# Designing a minibinder against a bacterial phosphoribosyltransferase domain

A tryptophan sits two residues from the C-terminus of our target, a bacterial phosphoribosyltransferase domain-containing protein. Its loop lies at one side of the binding site, beside a largely hydrophobic helical surface.

Target sequence: MAKTFDEVMERFRSIAFEDEFDMIVAIANGGIVPAGIINQRLQKEIHLLKINLRDEYQHPKYDQPKLLAPIDFDFRDKRILLVDDRIKTGSTIKLAKELMQEARMIKTFAVNGNADYALFDEACFKFPWIV

Starting binder, with three helices and 81 residues: MKSEEEMTEEEKEEYREEREEPIKFMEYVIEYAKEQGNDLVEEFEGLLKRFKKLVKVLDIKALRKTWKAFVSLMIKLFKKR

The predicted pose of the binder on its target:
Amino acid sequence: MAKTFDEVMERFRSIAFEDEFDMIVAIANGGIVPAGIINQRLQKEIHLLKINLRDEYQHPKYDQPKLLAPIDFDFRDKRILLVDDRIKTGSTIKLAKELMQEARMIKTFAVNGNADYALFDEACFKFPWIV
Amino acid sequence: MKSEEEMTEEEKEEYREEREEPIKFMEYVIEYAKEQGNDLVEEFEGLLKRFKKLVKVLDIKALRKTWKAFVSLMIKLFKKR
Repeated sequence: MAKTFDEVMERFRSIAFEDEFDMIVAIANGGIVPAGIINQRLQKEIHLLKINLRDEYQHPKYDQPKLLAPIDFDFRDKRILLVDDRIKTGSTIKLAKELMQEARMIKTFAVNGNADYALFDEACFKFPWIV
Repeated sequence: MKSEEEMTEEEKEEYREEREEPIKFMEYVIEYAKEQGNDLVEEFEGLLKRFKKLVKVLDIKALRKTWKAFVSLMIKLFKKR
């Protein structure tokens, strides 16, 4: 069952942030839209972290997530909100945290899943921005 | 996923109605771009206008292509402040 835009936006508006951040890092590509929306509130730089578990045909091709391009931003000693649309197993998040170990703090954000900040933690549903 | 040629009229109308959610999202992004004083507003608005036209005629392949263009433009908007 799909969530409507209004349902999802209400959750984006109501979530309380208890941490301060220096930057947002979006897991490409799923994290880009939610990062843009939450940044209406946070007003930080958004950087992309290119990690993918799937091939171009959307199949789970890899046993482990892979960094697909070098990290092109300075994360050392930064307070980071790490954003993805779905967090199920957390393997992508684990790799991201390993790659950015020198960050001062990393907190996770998910539209749906297990994260430090989550709008929903439910069975899979279709996001309103999927065409 | 069915092509538009394989859809019943009821399925086509349901598909059109479901596109209201992406349209609301596109309108949200346009309002954000306006608030930022961003140079890309006109380009975003052109893509939304085209998207709405493609929903009416139900050209799903072109609609997805237009959506990809919108997302690419949105990345430029969001990447730096």

All structures and binding effects here are computed predictions, not experimental measurements. Each mutant is compared with the incumbent, the best design so far.

## K24R + F78L

Binder K24 rests on target F5 and forms a salt bridge with target D6, while binder F78 covers target G36 and I46. The pair is expected to reduce affinity, and the starting design stays. No reliable pose emerges. Leucine may underfill the space over the glycine, but either mutation could be responsible.

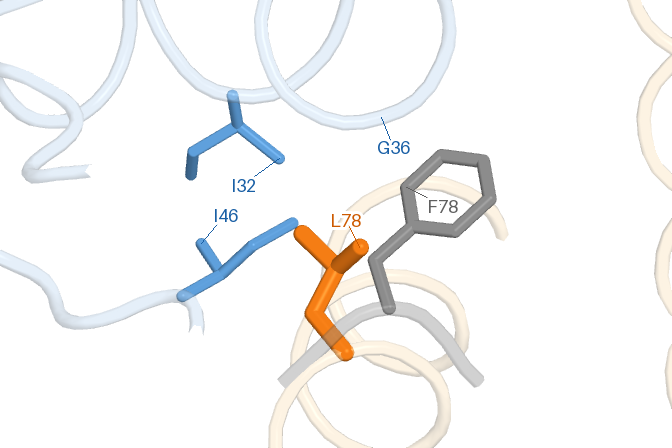
F78L near target I32, G36 and I46, with the old side chain gray, the new one orange and target residues blue. Here and below, any dashes link polar atoms that lie close in one sampled model; a bond that most other predictions lack is treated as absent in the text.

## K79Q

K79, in the binder's tail, grazes target I46. Predicted affinity is about the same with glutamine, so lysine stays. Q79 only brushes target I46 and L48, suggesting that neither polar side chain makes much use of them.

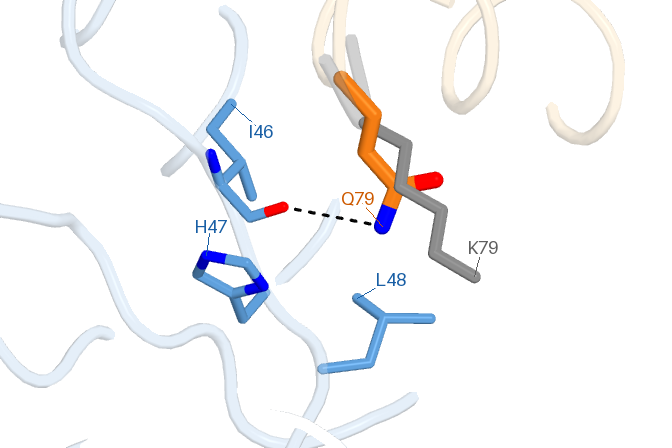
K79Q beside target I46, H47 and L48.

## I75V + K80G + R81Q

Binder I75 contacts target I32, K80 has no lasting partner, and R81 hydrogen-bonds to target Q43. The modelled interface is no better or worse, and nothing is kept. V75 still reaches target I32, but the Q43 bond disappears and binder F25 loses target I37. Neither lost contact seems essential.

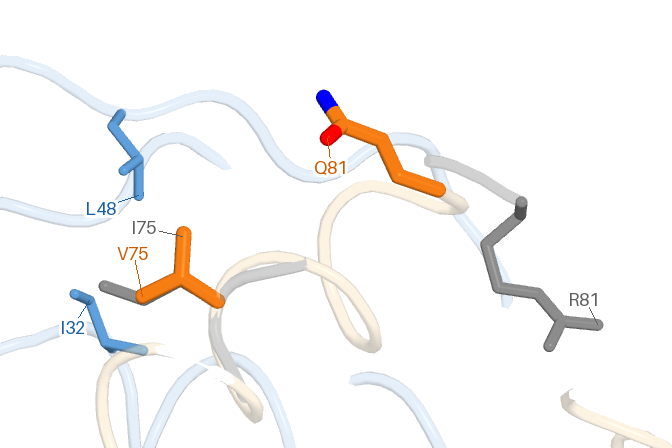
R81Q and I75V with target I32 and L48, the old binder overlaid on the new pose.

## E21L + Y28L + I75V

Binder E21 lies against target T4 and P128 and hydrogen-bonds to the F5 backbone. Binder Y28 touches target F5, M9, I37 and Q40, bonding to the last, while I75 meets target I32. The modelled interface deteriorates sharply, and the mutant is dropped. It has no dependable pose. Since I75V was tolerated before, suspicion falls on the leucines, whose side chains cannot hydrogen-bond.

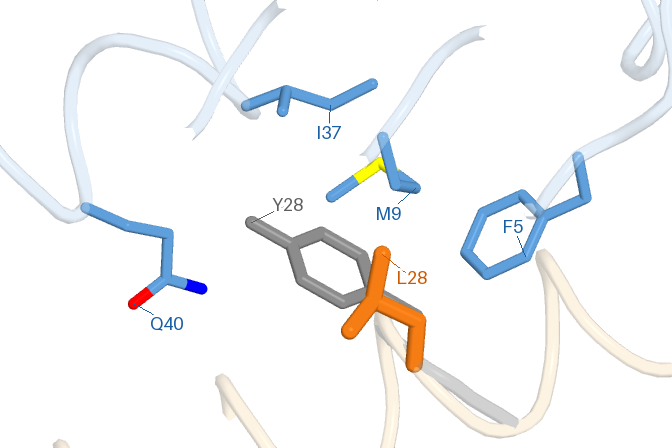
Y28L overlaid on the incumbent's pose, with target F5, M9, I37 and Q40.

## W67Y + I75V + F78W

In the binder's third helix, W67 lies on target W129 and V131, I75 on I32, and F78 on G36 and I46. These mutations are expected to enhance affinity greatly, giving a new incumbent.

Y67 keeps target V131 and hydrogen-bonds to the W129 backbone. W78 spreads over target I32, V33, G36 and I46, while V75 now only skims I32. Binder R64 also gains target V131. Glycine leaves room for a broad ring, which may favor W78, although no single mutation can be credited.

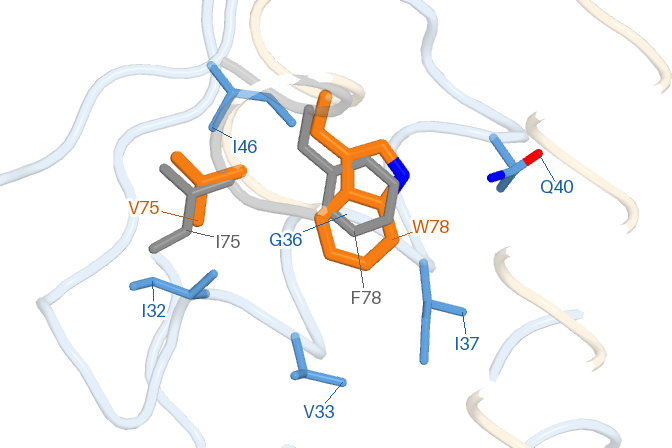
F78W and I75V among target I32, V33, G36, I37, Q40 and I46.

## E21D + Y67M

Binder E21 bonds to the target's F5 backbone, and Y67 to its W129 backbone. Predicted affinity falls steeply, so the incumbent holds. No credible pose is found. Aspartate shortens one side chain and methionine removes the other's ring and hydroxyl, and either could matter.

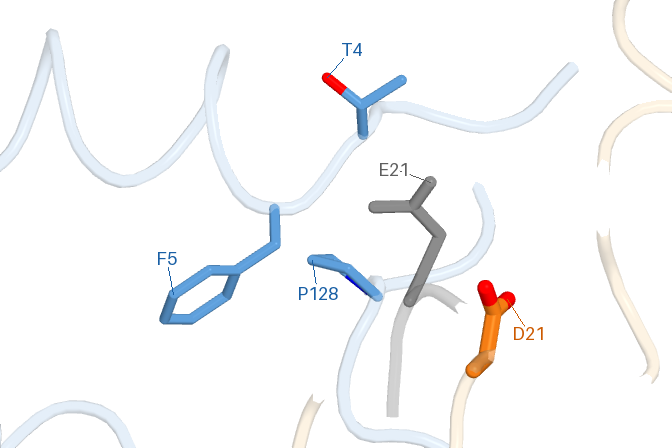
E21D overlaid on the incumbent's pose, with target T4, F5 and P128.

## E18K + Y67L

Binder E18 forms a salt bridge with target K126, and Y67 contacts target W129 and V131. The modelled interface deteriorates severely, and both mutations are discarded. The pose is uncertain. K18 could repel the target lysine, and leucine may fit the terminal loop less well than a ring.

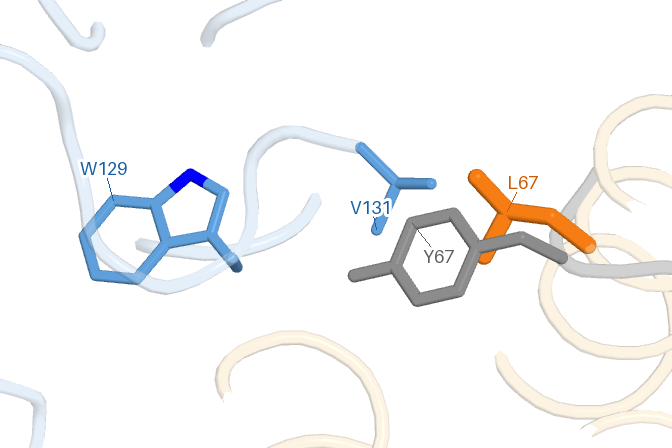
Y67L overlaid on the incumbent's pose, with target W129 and V131.

## Y67F

This mutation removes only the binder hydroxyl that bonds to the target's W129 backbone. Expected affinity hardly moves, and tyrosine stays. F67 nestles against target W129 and V131. Binder R19 gains target V131, R64 bonds to its backbone, and M74 reaches target I32. The hydroxyl appears dispensable when the ring remains, perhaps because neighbors compensate.

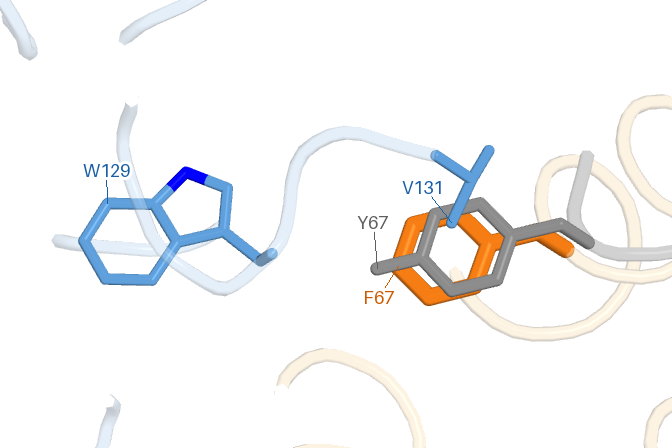
Y67F against target W129 and V131.

## E21D

Binder E21, between target T4 and P128, now loses one methylene with no other change. This alone is expected to reduce affinity greatly, so glutamate stays. No trustworthy pose remains. The charge is the same, which points to reach: aspartate is probably too short to bond to the target's F5 backbone. This mutation could also account for the E21D + Y67M result, leaving M67 unjudged.

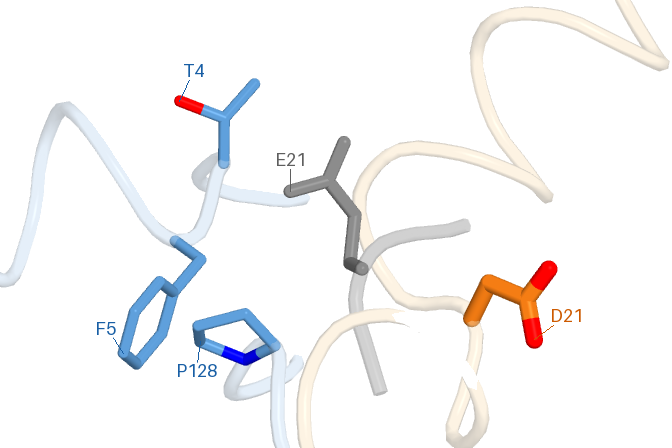
E21D near target T4, F5 and P128, superimposed on the incumbent's pose.

## Y32P

Binder Y32 leans on target Q40. With proline, the modelled interface holds roughly level, and the incumbent is retained. P32 scarcely meets target Q40, and binder Y28 loses its bond to that residue. Proline usually disrupts helices, so this tolerance suggests that little depends on position 32.

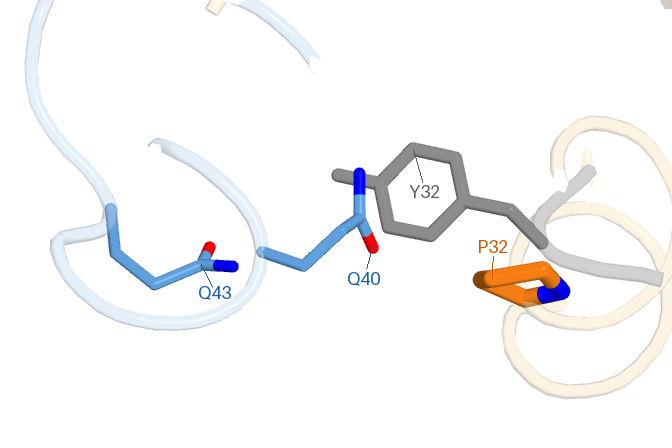
Y32P near target Q40 and Q43.

## K79F

Binder K79 makes only glancing contact with target I46. Phenylalanine is expected to enhance affinity, and this mutant becomes the incumbent. F79 settles against target A26, I32, I46, H47 and L48. Its ring probably buries a mostly hydrophobic patch that lysine and glutamine leave exposed.

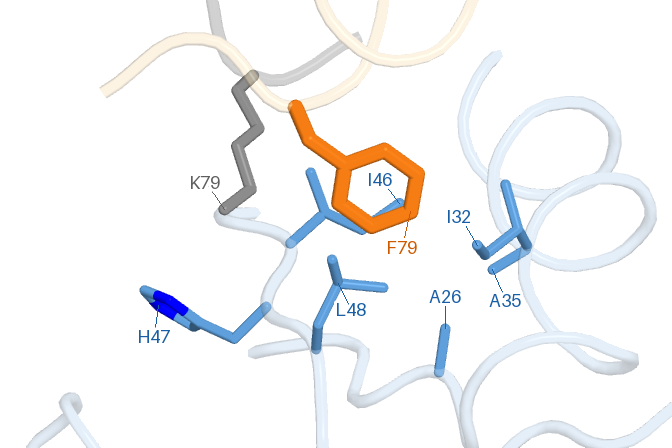
K79F among target A26, I32, A35, I46, H47 and L48.

## E10A + E13V

Neither binder glutamate has a steady target partner. Predicted affinity is essentially unchanged, and both glutamates stay. A10 and V13 find no partner either, as befits positions away from the interface.

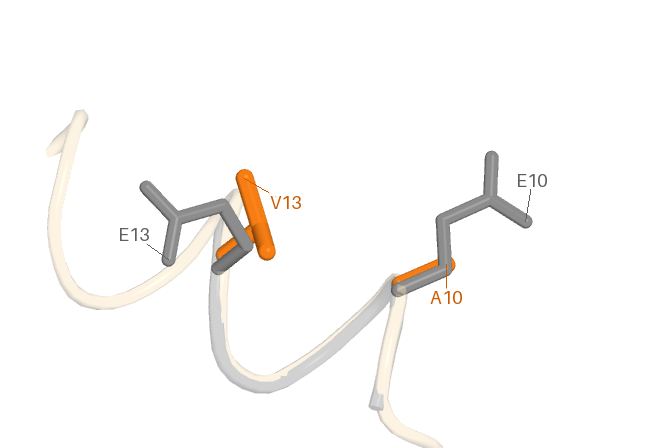
E10A and E13V, with no target residue close enough to draw.

## R19K + Y67K + R81K

Binder R19 sits near the like-charged target K126, Y67 contacts target W129 and V131, and R81 brushes target H47. The modelled interface deteriorates, so the incumbent stands.

K67 preserves both contacts, including the backbone bond. K19 stays near target K126 and adds V131, K81 pairs with target D72, and binder W78 loses target V33. These contacts do not clearly explain the decline, though lysine may replace the ring at 67 poorly.

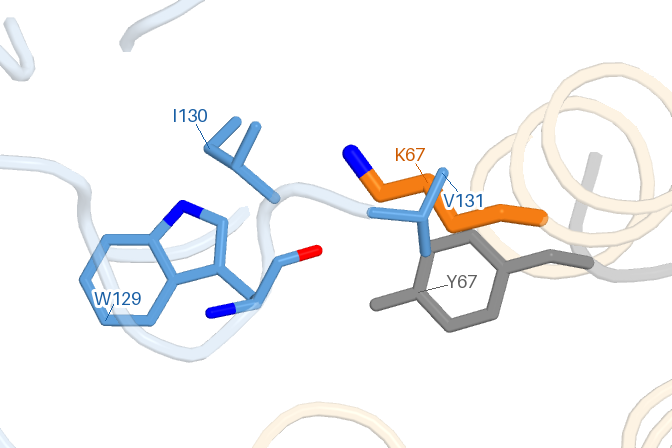
Y67K beside target W129, I130 and V131.

## F25M + Y32S + L63M

Binder F25 fits against target F5, V33 and W129, Y32 touches target Q40, and L63 grazes target V131. No real change in affinity is expected, and none of the three is kept. M25 preserves the same partners, suggesting that a flexible hydrophobe can serve here. S32 bonds to target Q40 and M63 rests on V131, while binder W78 loses target V33.

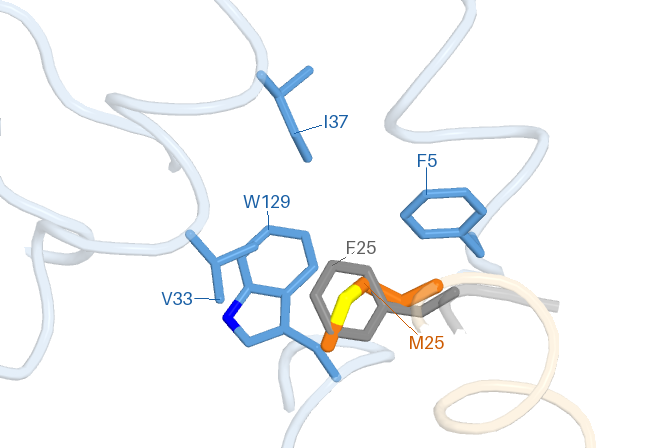
F25M among target F5, V33, I37 and W129.

## Y28H + M74Y

Binder Y28 covers target F5, M9, I37 and Q40, while M74 touches target V33. The modelled interface improves, and both mutations enter the incumbent.

H28 gives up target I37 but keeps the others and hydrogen-bonds to Q40. Y74 lies across target I32, V33 and G36 and bonds to the backbone at V33 and I37. Binder Y32 gains a bond to target Q43, while W78 loses V33. Tyrosine's combination of packing and backbone bonding is a plausible cause, but neither mutation is tested alone.

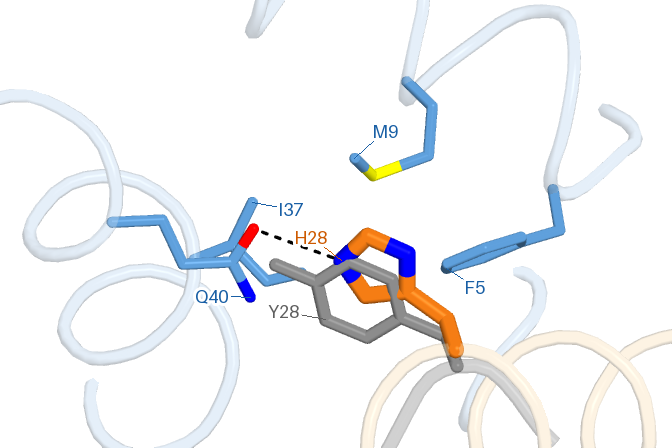
Y28H with target F5, M9, I37 and Q40.

## Y32F + K49E

Binder Y32 touches target Q40 and bonds to Q43, whereas K49 has no stable partner. Predicted affinity stays about level, and the incumbent is unchanged. F32 keeps target Q40 without the Q43 bond, and E49 remains unengaged, so that bond seems to add little.

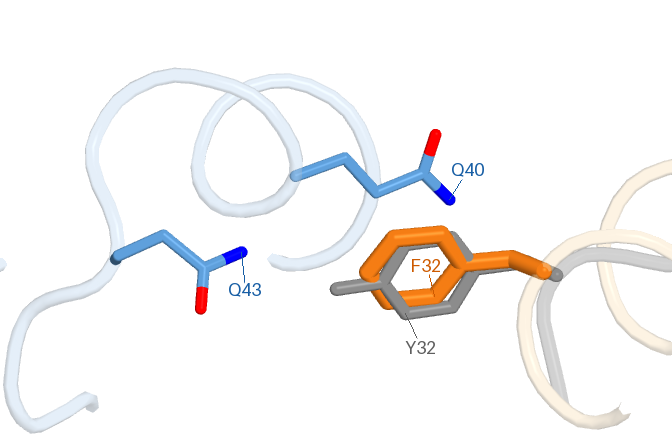
Y32F beside target Q40 and Q43.

## What this target wants

The best design carries Y28H + W67Y + M74Y + I75V + F78W + K79F. Its interface is confidently modelled, and its predicted affinity is far above that of the start.

Final binder: MKSEEEMTEEEKEEYREEREEPIKFMEHVIEYAKEQGNDLVEEFEGLLKRFKKLVKVLDIKALRKTYKAFVSLYVKLWFKR

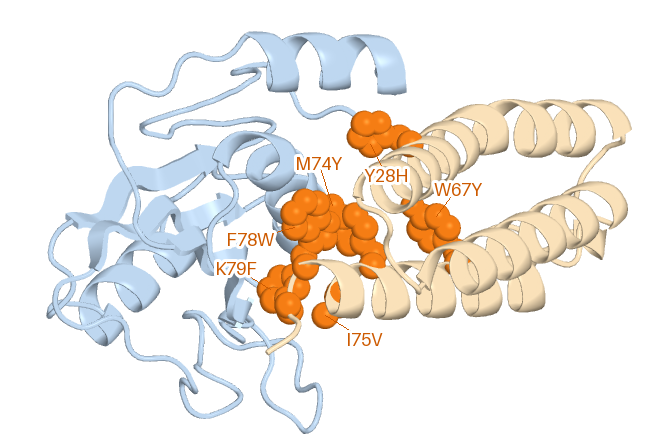
The final complex, with the target pale blue, the binder pale orange and side chains that differ from the start as orange spheres.

On the binder's first helix, the predictions favor glutamate at 21, long enough to reach the target's F5 backbone. They are also compatible with a sizable hydrophobe at 25 and a hydrogen-bonding ring at 28. The salt bridges from binder E18 and K24 to target K126 and D6 seem worth preserving, although neither is tested alone.

On the third helix and tail, the predictions favor aromatics: tyrosine or phenylalanine at 67 against target W129 and V131, tyrosine at 74 over target I32, V33 and G36, and phenylalanine at 79 on target I46 and L48. Binder W78 arrives with the large gain but shows no steady contact in the final model, so its role is uncertain.

Binder positions 10, 13, 32 and 49 appear permissive. The clearest thing to avoid is shortening E21. Leucine at 21, 28, 67 or 78, and lysine at 18 or 67, also deserve caution, though each is seen only alongside other mutations.